# Fitting a nanobody to a Streptomyces DUF397 protein

This site on a Streptomyces DUF397 domain-containing protein poses a mixed chemical problem. Its strands and loops expose aliphatic side chains, prolines and glycines beside charged groups, so a binder must cover nonpolar surface while satisfying the polar atoms it buries.

Target: MAHERFHQGDGSARYEGPATVVFPDGREAAVIASLMLRLDPSTVPDFSYDRHSTWGGSLTLAGDDEVDLFDAAPGILRLPDGRVGSFMATSGPREAGCSGLGPAPFGQAWDH

Starting nanobody: EVQLVESGGGLVQAGGSLRLSCVASGIILSNNLLAWYRQPPGNERDWVATIFLKIKDYADSVKGRFTVSRDNAKNTLYLQMNSLEPEDTATYYCWDEYYDIWGQGTLVTVSS

Here is the predicted structure of the unmutated complex.
Amino acid sequence: MAHERFHQGDGSARYEGPATVVFPDGREAAVIASLMLRLDPSTVPDFSYDRHSTWGGSLTLAGDDEVDLFDAAPGILRLPDGRVGSFMATSGPREAGCSGLGPAPFGQAWDH
Amino acid sequence: EVQLVESGGGLVQAGGSLRLSCVASGIILSNNLLAWYRQPPGNERDWVATIFLKIKDYADSVKGRFTVSRDNAKNTLYLQMNSLEPEDTATYYCWDEYYDIWGQGTLVTVSS
């Protein structure tokens, strides 16, 4: 069950739900994502692999496939509605820190 | 001034092929996450394909028929569309995730 919450009062937005990680070798893994988008640049979130990152959090393998999420260095995160974003995994194998490399694939209005 | 310009759309019969181009100016596409989306008439925008570094990813509905590629020397993103079906009729847009910019779109019409 996917939950996308938009919250403007504390300078963040959150995504809790399923996603797909696409690895550099083309394999895919289903994950449960727990992510935050920094809306206020003065806030330094826990996922701050790079001070330029605006979003991140944690990814947990949803299945029991033997993959290492740390191999998504970097990877693509794909949400169920087709939004995509680039990210760097910061740990593994079953749970990984996730540091966004570009704009968040959640938390902002879909322009088109 | 930064822009993406799609071209190559047109009218084609079912079973035919088209190659779409997306030429960037004012930015370098190089290693950015780039994607094709499409919007069928009167419908929501759907994700089609993504290229990021060496990673290529496709919507299930186009897998095996469409190929995304990039020519860095020409600063151009391509979408090769084979075995076209009437359900592929849409305006196709390219997107650069890093700069969060979209092209104006190119219309593809597949007749039966």
């Amino acid at each position: 069950m996917a939950h996308e919450r938009f919250h403007q009062g504390d300078g963040s937005a959150r995504y809790e739900g399923p996603a797909t990680v696409v690895f550099p070798d083309g394999r895919e893994a289903a994950v449960i994502a727990s992510l935050m988008l920094r809306l206020d640049p003065s806030t330094v979130p826990d996922f701050s692999y790079d001070r330029h990152s605006t979003w991140g959090g944690s990814l947990t393998l949803a299945g029991d496939d033997e993959v290492d999420l740390f191999d998504a260095a970097p990877g693509i995160l794909r949400l169920p509605d087709g939004r995509v974003g680039s990210f760097m995994a910061t740990s593994g194998p079953r749970e990984a820190g996730c540091s966004g490399l570009g704009p968040a694939p959640f938390g902002q209005a879909w322009d088109h | 001034e930064v822009q993406l310009v799609e071209s190559g759309g047109g009218l084609v019969q079912a079973g035919g092929s088209l190659r779409l181009s997306c030429v960037a100016s004012g930015i370098i596409l190089s290693n950015n996450l780039l994607a094709w989306y499409r919007q069928p008439p009167g419908n929501e925008r759907d994700w089609v394909a993504t290229i990021f570094l060496k990673i290529k990813d496709y919507a299930d509905s186009v897998k095996g028929r469409f190929t995304v590629s990039r020519d860095n020397a020409k600063n151009t993103l391509y979408l090769q569309m084979n075995s076209l079906e009437p359900e592929d009729t849409a305006t196709y847009y390219c997107w650069d995730e890093y700069y969060d910019i979209w092209g104006q779109g190119t219309l593809v019409t597949v007749s039966s």

All structures and binding effects here are computed, not measured. Numbering runs sequentially along each chain rather than by an antibody scheme. Every swap is made in the binder, on the best design so far, called the template.

Initially, binder Leu33, Phe52 and Ile55 gather around target Ile76. Binder Glu97 hydrogen-bonds to target Ser86, and binder Asp57 forms a salt bridge with target Arg78, near target Glu28.

## 1. Asp100→Ile

If Asp100→Ile is introduced, predicted binding is impaired. This CDR3 aspartate only grazes target Pro103, and the mutant cannot be placed reliably, so contacts do not explain the loss. The starting design remains the template.

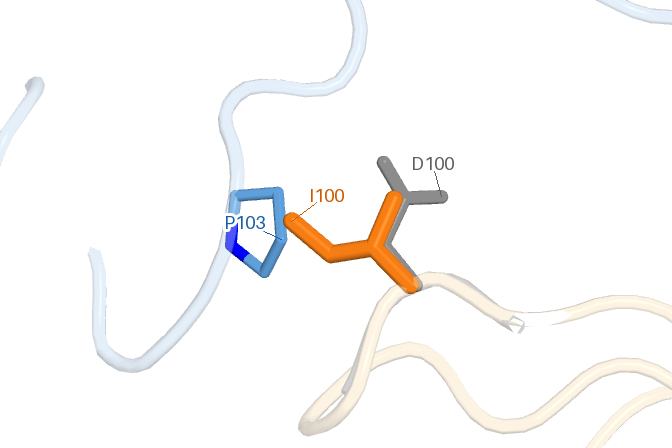
Asp100→Ile overlaid on the template pose near target Pro103, with the old side chain gray, the new one orange and the target blue. These views use one predicted model apiece and draw its polar contacts as dashes; a bond that most other predictions lack is treated as absent in the text.

## 2. Ile55→Phe

Ile55→Phe gives a far worse predicted binder. In CDR2, isoleucine rests against target Val22, Phe23, Pro24 and Ile76, whereas the mutant has no convincing bound arrangement. A rigid ring may be too bulky for this nonpolar patch, and isoleucine stays.

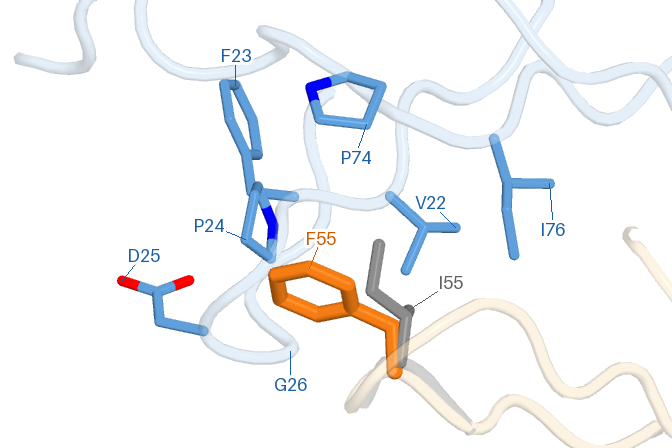
Ile55→Phe overlaid on the template pose near target Val22, Phe23, Pro24 and Ile76.

## 3. Leu53→Trp + Ile55→Val + Trp95→Gly

The expectation is that these swaps greatly weaken binding. They enlarge the side chain on target Pro74, shorten the one on target Val22 and Ile76, and remove a ring brushing target Val84. No dependable complex emerges to separate their effects, and all are dropped.

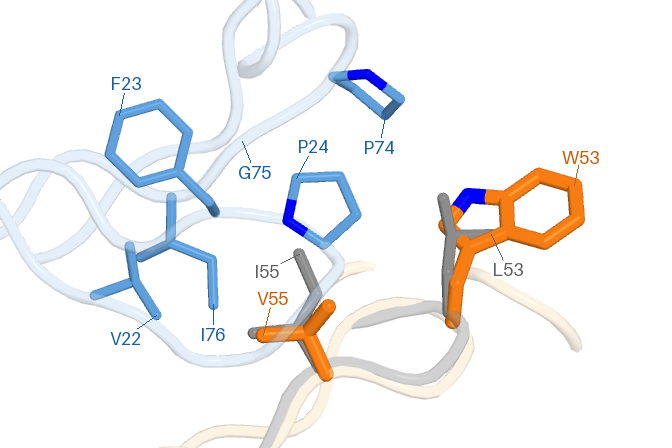
Leu53→Trp + Ile55→Val overlaid on the template pose near target Val22, Pro74 and Ile76.

## 4. Leu33→Phe

The Leu33→Phe mutant is predicted to associate far less readily than the template. The CDR1 leucine lies against target Ile76, Gly85 and Ser86; the mutant's placement is uncertain. Glycine lets a side chain approach the backbone closely, perhaps leaving little room for a different shape. Leucine is retained.

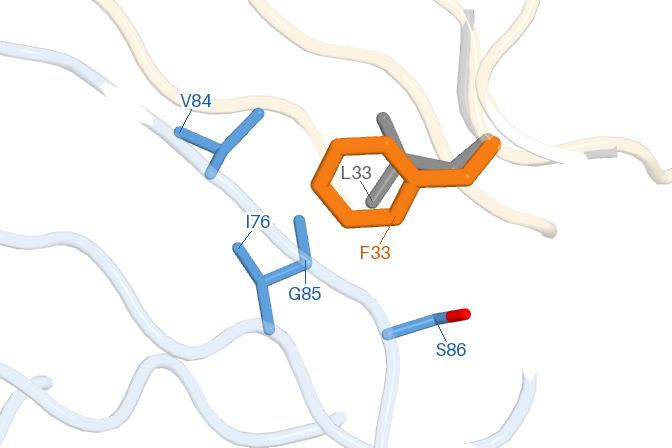
Leu33→Phe overlaid on the template pose near target Ile76, Gly85 and Ser86.

## 5. Phe52→Tyr + Tyr98→Phe

Carrying this pair, the binder improves in predicted binding and becomes the template. Like phenylalanine, binder Tyr52 covers target Pro74, Gly75, Ile76 and Ser86, while either ring at 98 only skims target Pro103. Binder Trp95 gains packing against target Val84, and binder Arg45 and Trp102 lose theirs against target Trp110. These shifts do not clearly explain the gain or credit either swap.

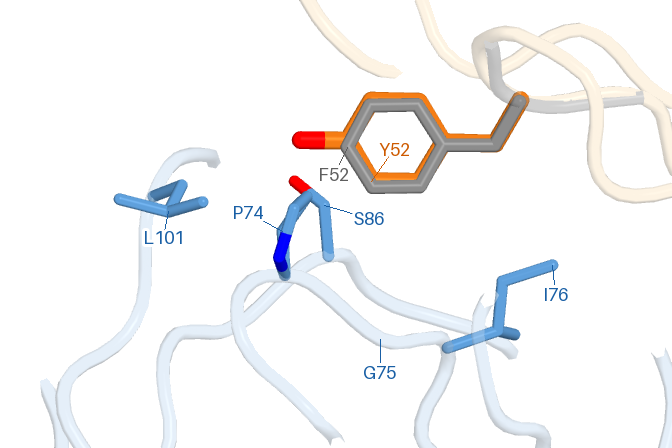
Phe52→Tyr beside target Pro74, Gly75, Ile76 and Ser86.

## 6. Leu33→Tyr + Tyr52→Ser + Glu97→Asp

If these swaps are introduced, the computed verdict is severe impairment. Two reshape the packing around target Ile76, and the third shortens the side chain bonded to target Ser86. Any could be responsible, since the new contacts are unresolved. The template stands.

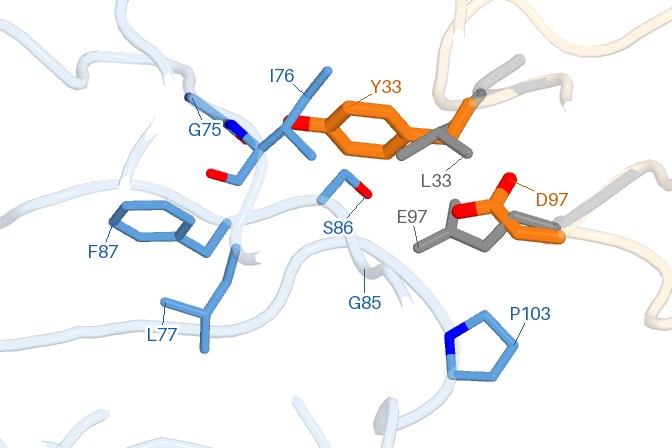
Leu33→Tyr + Glu97→Asp overlaid on the template pose near target Ile76, Ser86 and Pro103.

## 7. Ile55→Leu + Glu97→Gln

This pair makes a much poorer predicted binder, with no trustworthy pose. Leucine moves a branch point beside target Val22 and Ile76, while glutamine replaces the carboxylate at target Ser86 with a neutral amide. Both look conservative, but either could spoil a close fit, and neither is kept.

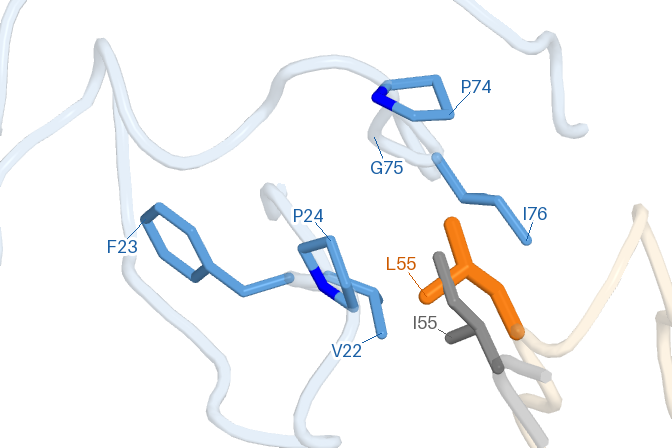
Ile55→Leu beside target Val22, Phe23, Pro24 and Ile76.

## 8. Ile55→Met

Ile55→Met is expected to strengthen binding. Methionine keeps the contacts with target Val22, Phe23, Pro24 and Ile76 and also reaches target Pro74 and Gly75. Its flexible, unbranched chain probably follows this surface better than a branch or ring. Binder Leu33 and Trp95 lose packing against target Val84, as does binder Thr50 against target Ile76, yet this mutant becomes the template.

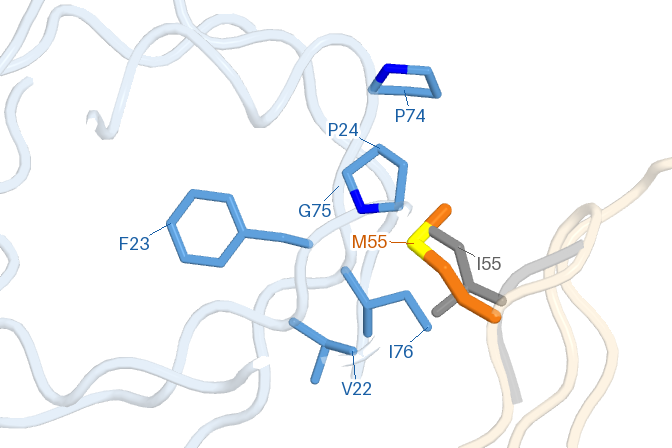
Ile55→Met beside target Val22, Pro24, Pro74, Gly75 and Ile76.

## 9. Glu97→Pro

The Glu97→Pro mutant is modelled as associating far less readily than the template. The CDR3 glutamate hydrogen-bonds to both backbone and side chain of target Ser86 and leans on target Pro103. Proline has no polar side chain and restricts the loop, which may explain why no credible complex appears. Glutamate stays.

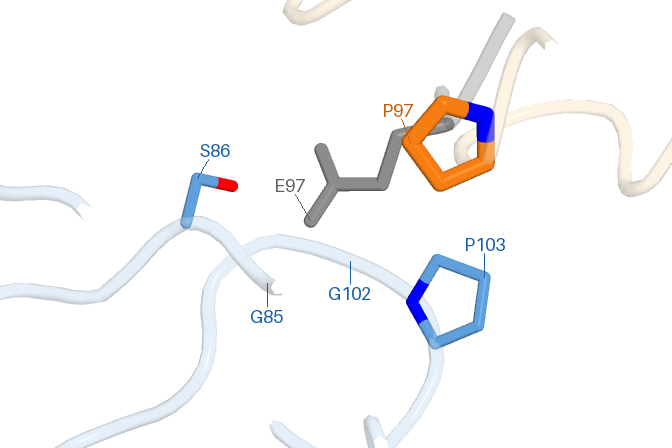
Glu97→Pro overlaid on the template pose near target Ser86 and Pro103.

## 10. Thr50→Val + Leu53→Phe + Glu97→Asp

Carrying these swaps, the binder is greatly impaired in predicted binding. In the template, Thr50 only brushes target Ile76 and Val84, and binder Leu53 meets target Pro74. Aspartate might fall short of target Ser86, but the mutant's pose is doubtful and no swap is isolated. All are discarded.

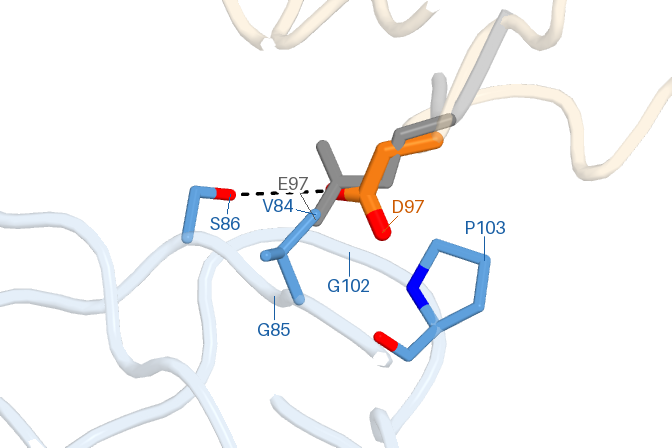
Glu97→Asp beside target Gly85, Ser86 and Pro103.

## 11. Asn32→Ser + Met55→Ile

This pair yields a far worse predicted binder. Neither residue at binder position 32 touches the target steadily. Isoleucine gives up target Pro74 and Gly75, while binder Trp47 loses target Val84 and binder Tyr52 loses target Gly75. Reduced packing plausibly contributes, although an indirect effect of serine remains possible. The template is unchanged.

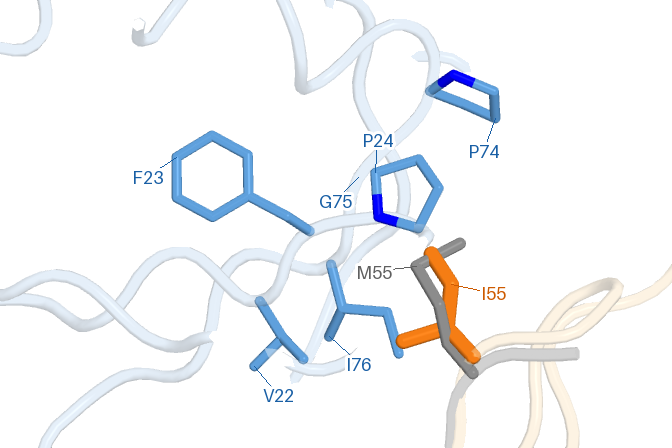
Met55→Ile beside target Val22, Pro74, Gly75 and Ile76.

## 12. Met55→Ala

The prediction is that Met55→Ala weakens binding. Of the patch that methionine covers, alanine reaches only target Pro24. Binder Trp95 regains target Val84, apparently too little to replace the lost nonpolar contact, so methionine remains.

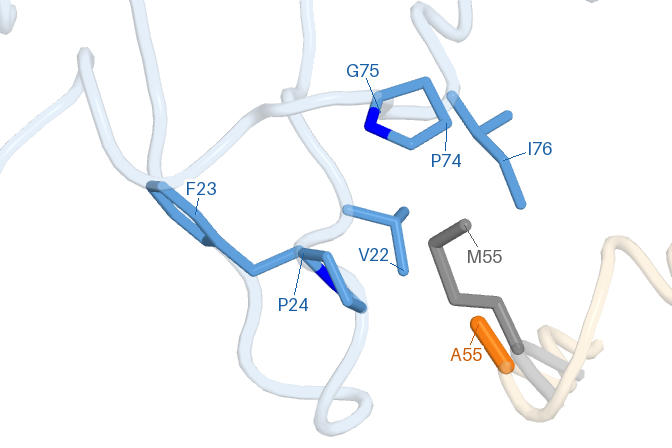
Met55→Ala beside target Val22, Pro24 and Ile76.

## 13. Tyr52→Phe + Asp57→Thr + Phe98→Tyr

This mutant is predicted to associate more readily than the template, and replaces it. Binder position 52 keeps its partners, and 98 has no steady contact before or after. At 57, threonine still touches target Val22 but trades the salt bridge to target Arg78 for hydrogen bonds to both Arg78 and neighboring Glu28. Relief of repulsion from target Glu28 is a plausible cause, though the accompanying reversions prevent firm attribution.

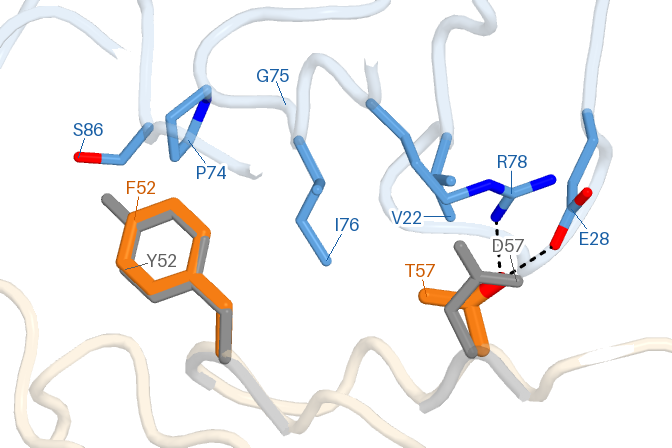
Tyr52→Phe + Asp57→Thr beside target Val22, Glu28, Ile76 and Arg78.

## 14. Leu53→Val + Glu97→Tyr

Carrying this pair, the binder suffers a large predicted loss of binding. Valine shortens the side chain on target Pro74, and tyrosine puts a ring where glutamate bonds to target Ser86 and lies against target Gly85 and Pro103. Without a reliable mutant structure, the cause stays open. Neither swap is adopted.

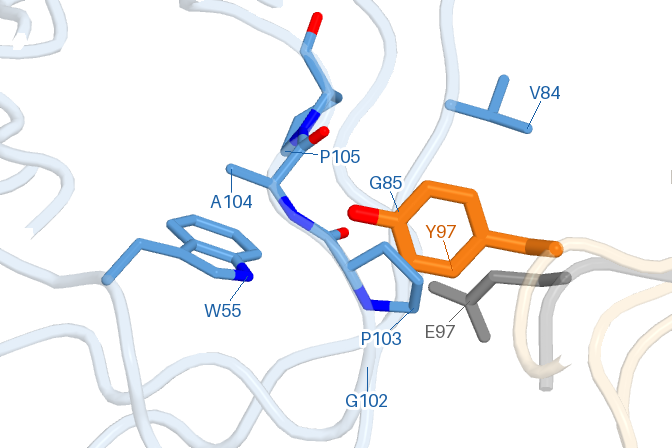
Glu97→Tyr overlaid on the template pose near target Val84, Gly85 and Pro103.

## 15. Leu33→Ile

If Leu33→Ile is introduced, computed binding falls sharply. Leucine's fit against target Ile76, Gly85 and Ser86 gives way to an uncertain pose. Because these side chains are isomers, shape probably matters here beyond hydrophobicity. Leucine stays.

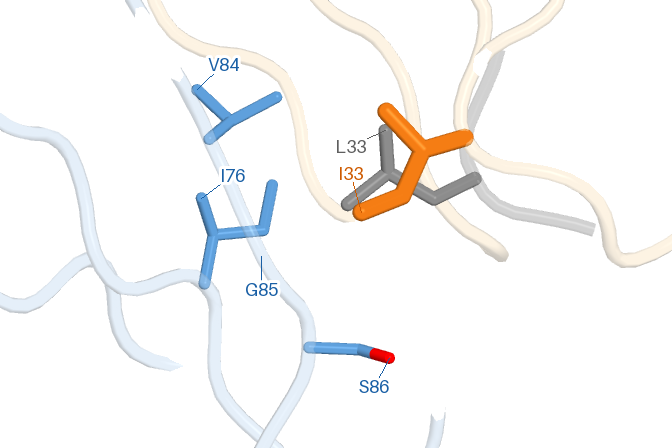
Leu33→Ile beside target Ile76, Gly85 and Ser86.

## 16. Leu33→Val + Thr57→Asp

This pair gives a much weaker predicted binder, which cannot be positioned with confidence. Valine offers a shorter, β-branched chain to target Ile76, Gly85 and Ser86, while aspartate returns negative charge near target Glu28. Both may contribute, and the template is kept.

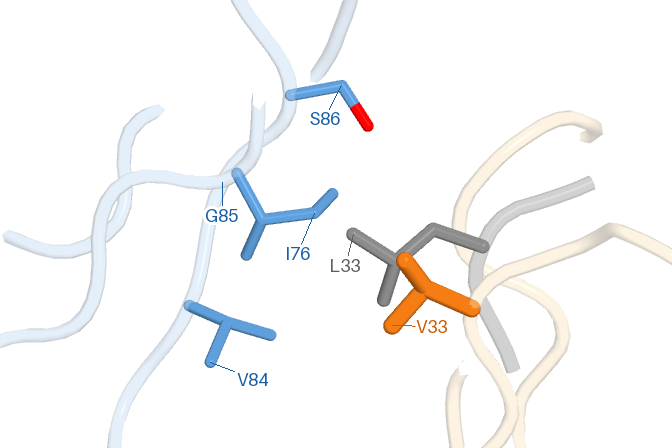
Leu33→Val beside target Ile76, Gly85 and Ser86.

## What this target wants

Mutant 13 is the best design, with far better predicted binding than the start and a moderately confident modelled interface. Its net changes are Ile55→Met + Asp57→Thr.

Final nanobody: EVQLVESGGGLVQAGGSLRLSCVASGIILSNNLLAWYRQPPGNERDWVATIFLKMKTYADSVKGRFTVSRDNAKNTLYLQMNSLEPEDTATYYCWDEYYDIWGQGTLVTVSS

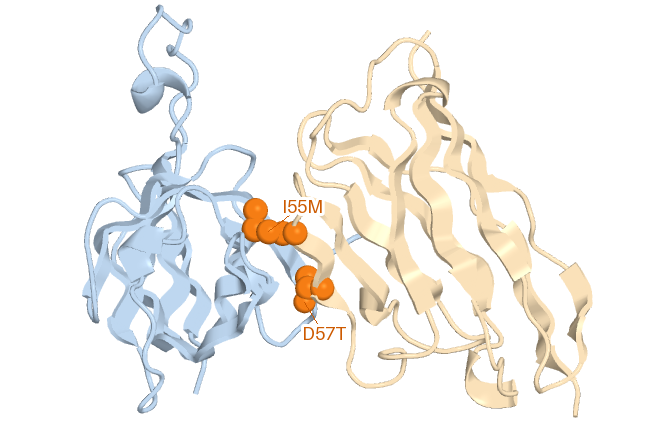
The final complex, with the target pale blue, the binder pale orange and the side chains changed by Ile55→Met + Asp57→Thr as orange spheres.

The predictions favor a closely fitted nonpolar cluster around target Ile76: leucine at binder position 33, an aromatic ring at 52 and flexible methionine at 55, with binder Leu53 on target Pro74. They also favor glutamate at 97 for target Ser86 and, less certainly, neutral threonine at 57 between target Glu28 and Arg78. Binder framework residues Tyr37, Arg45 and Trp47 extend the interface but remain untested.

The swaps to avoid, on these predictions, are rings or β-branching at 33, phenylalanine or alanine at 55, proline at 97 and isoleucine at 100. Other replacements of binder Glu97 also fare poorly, though they appear only alongside further swaps.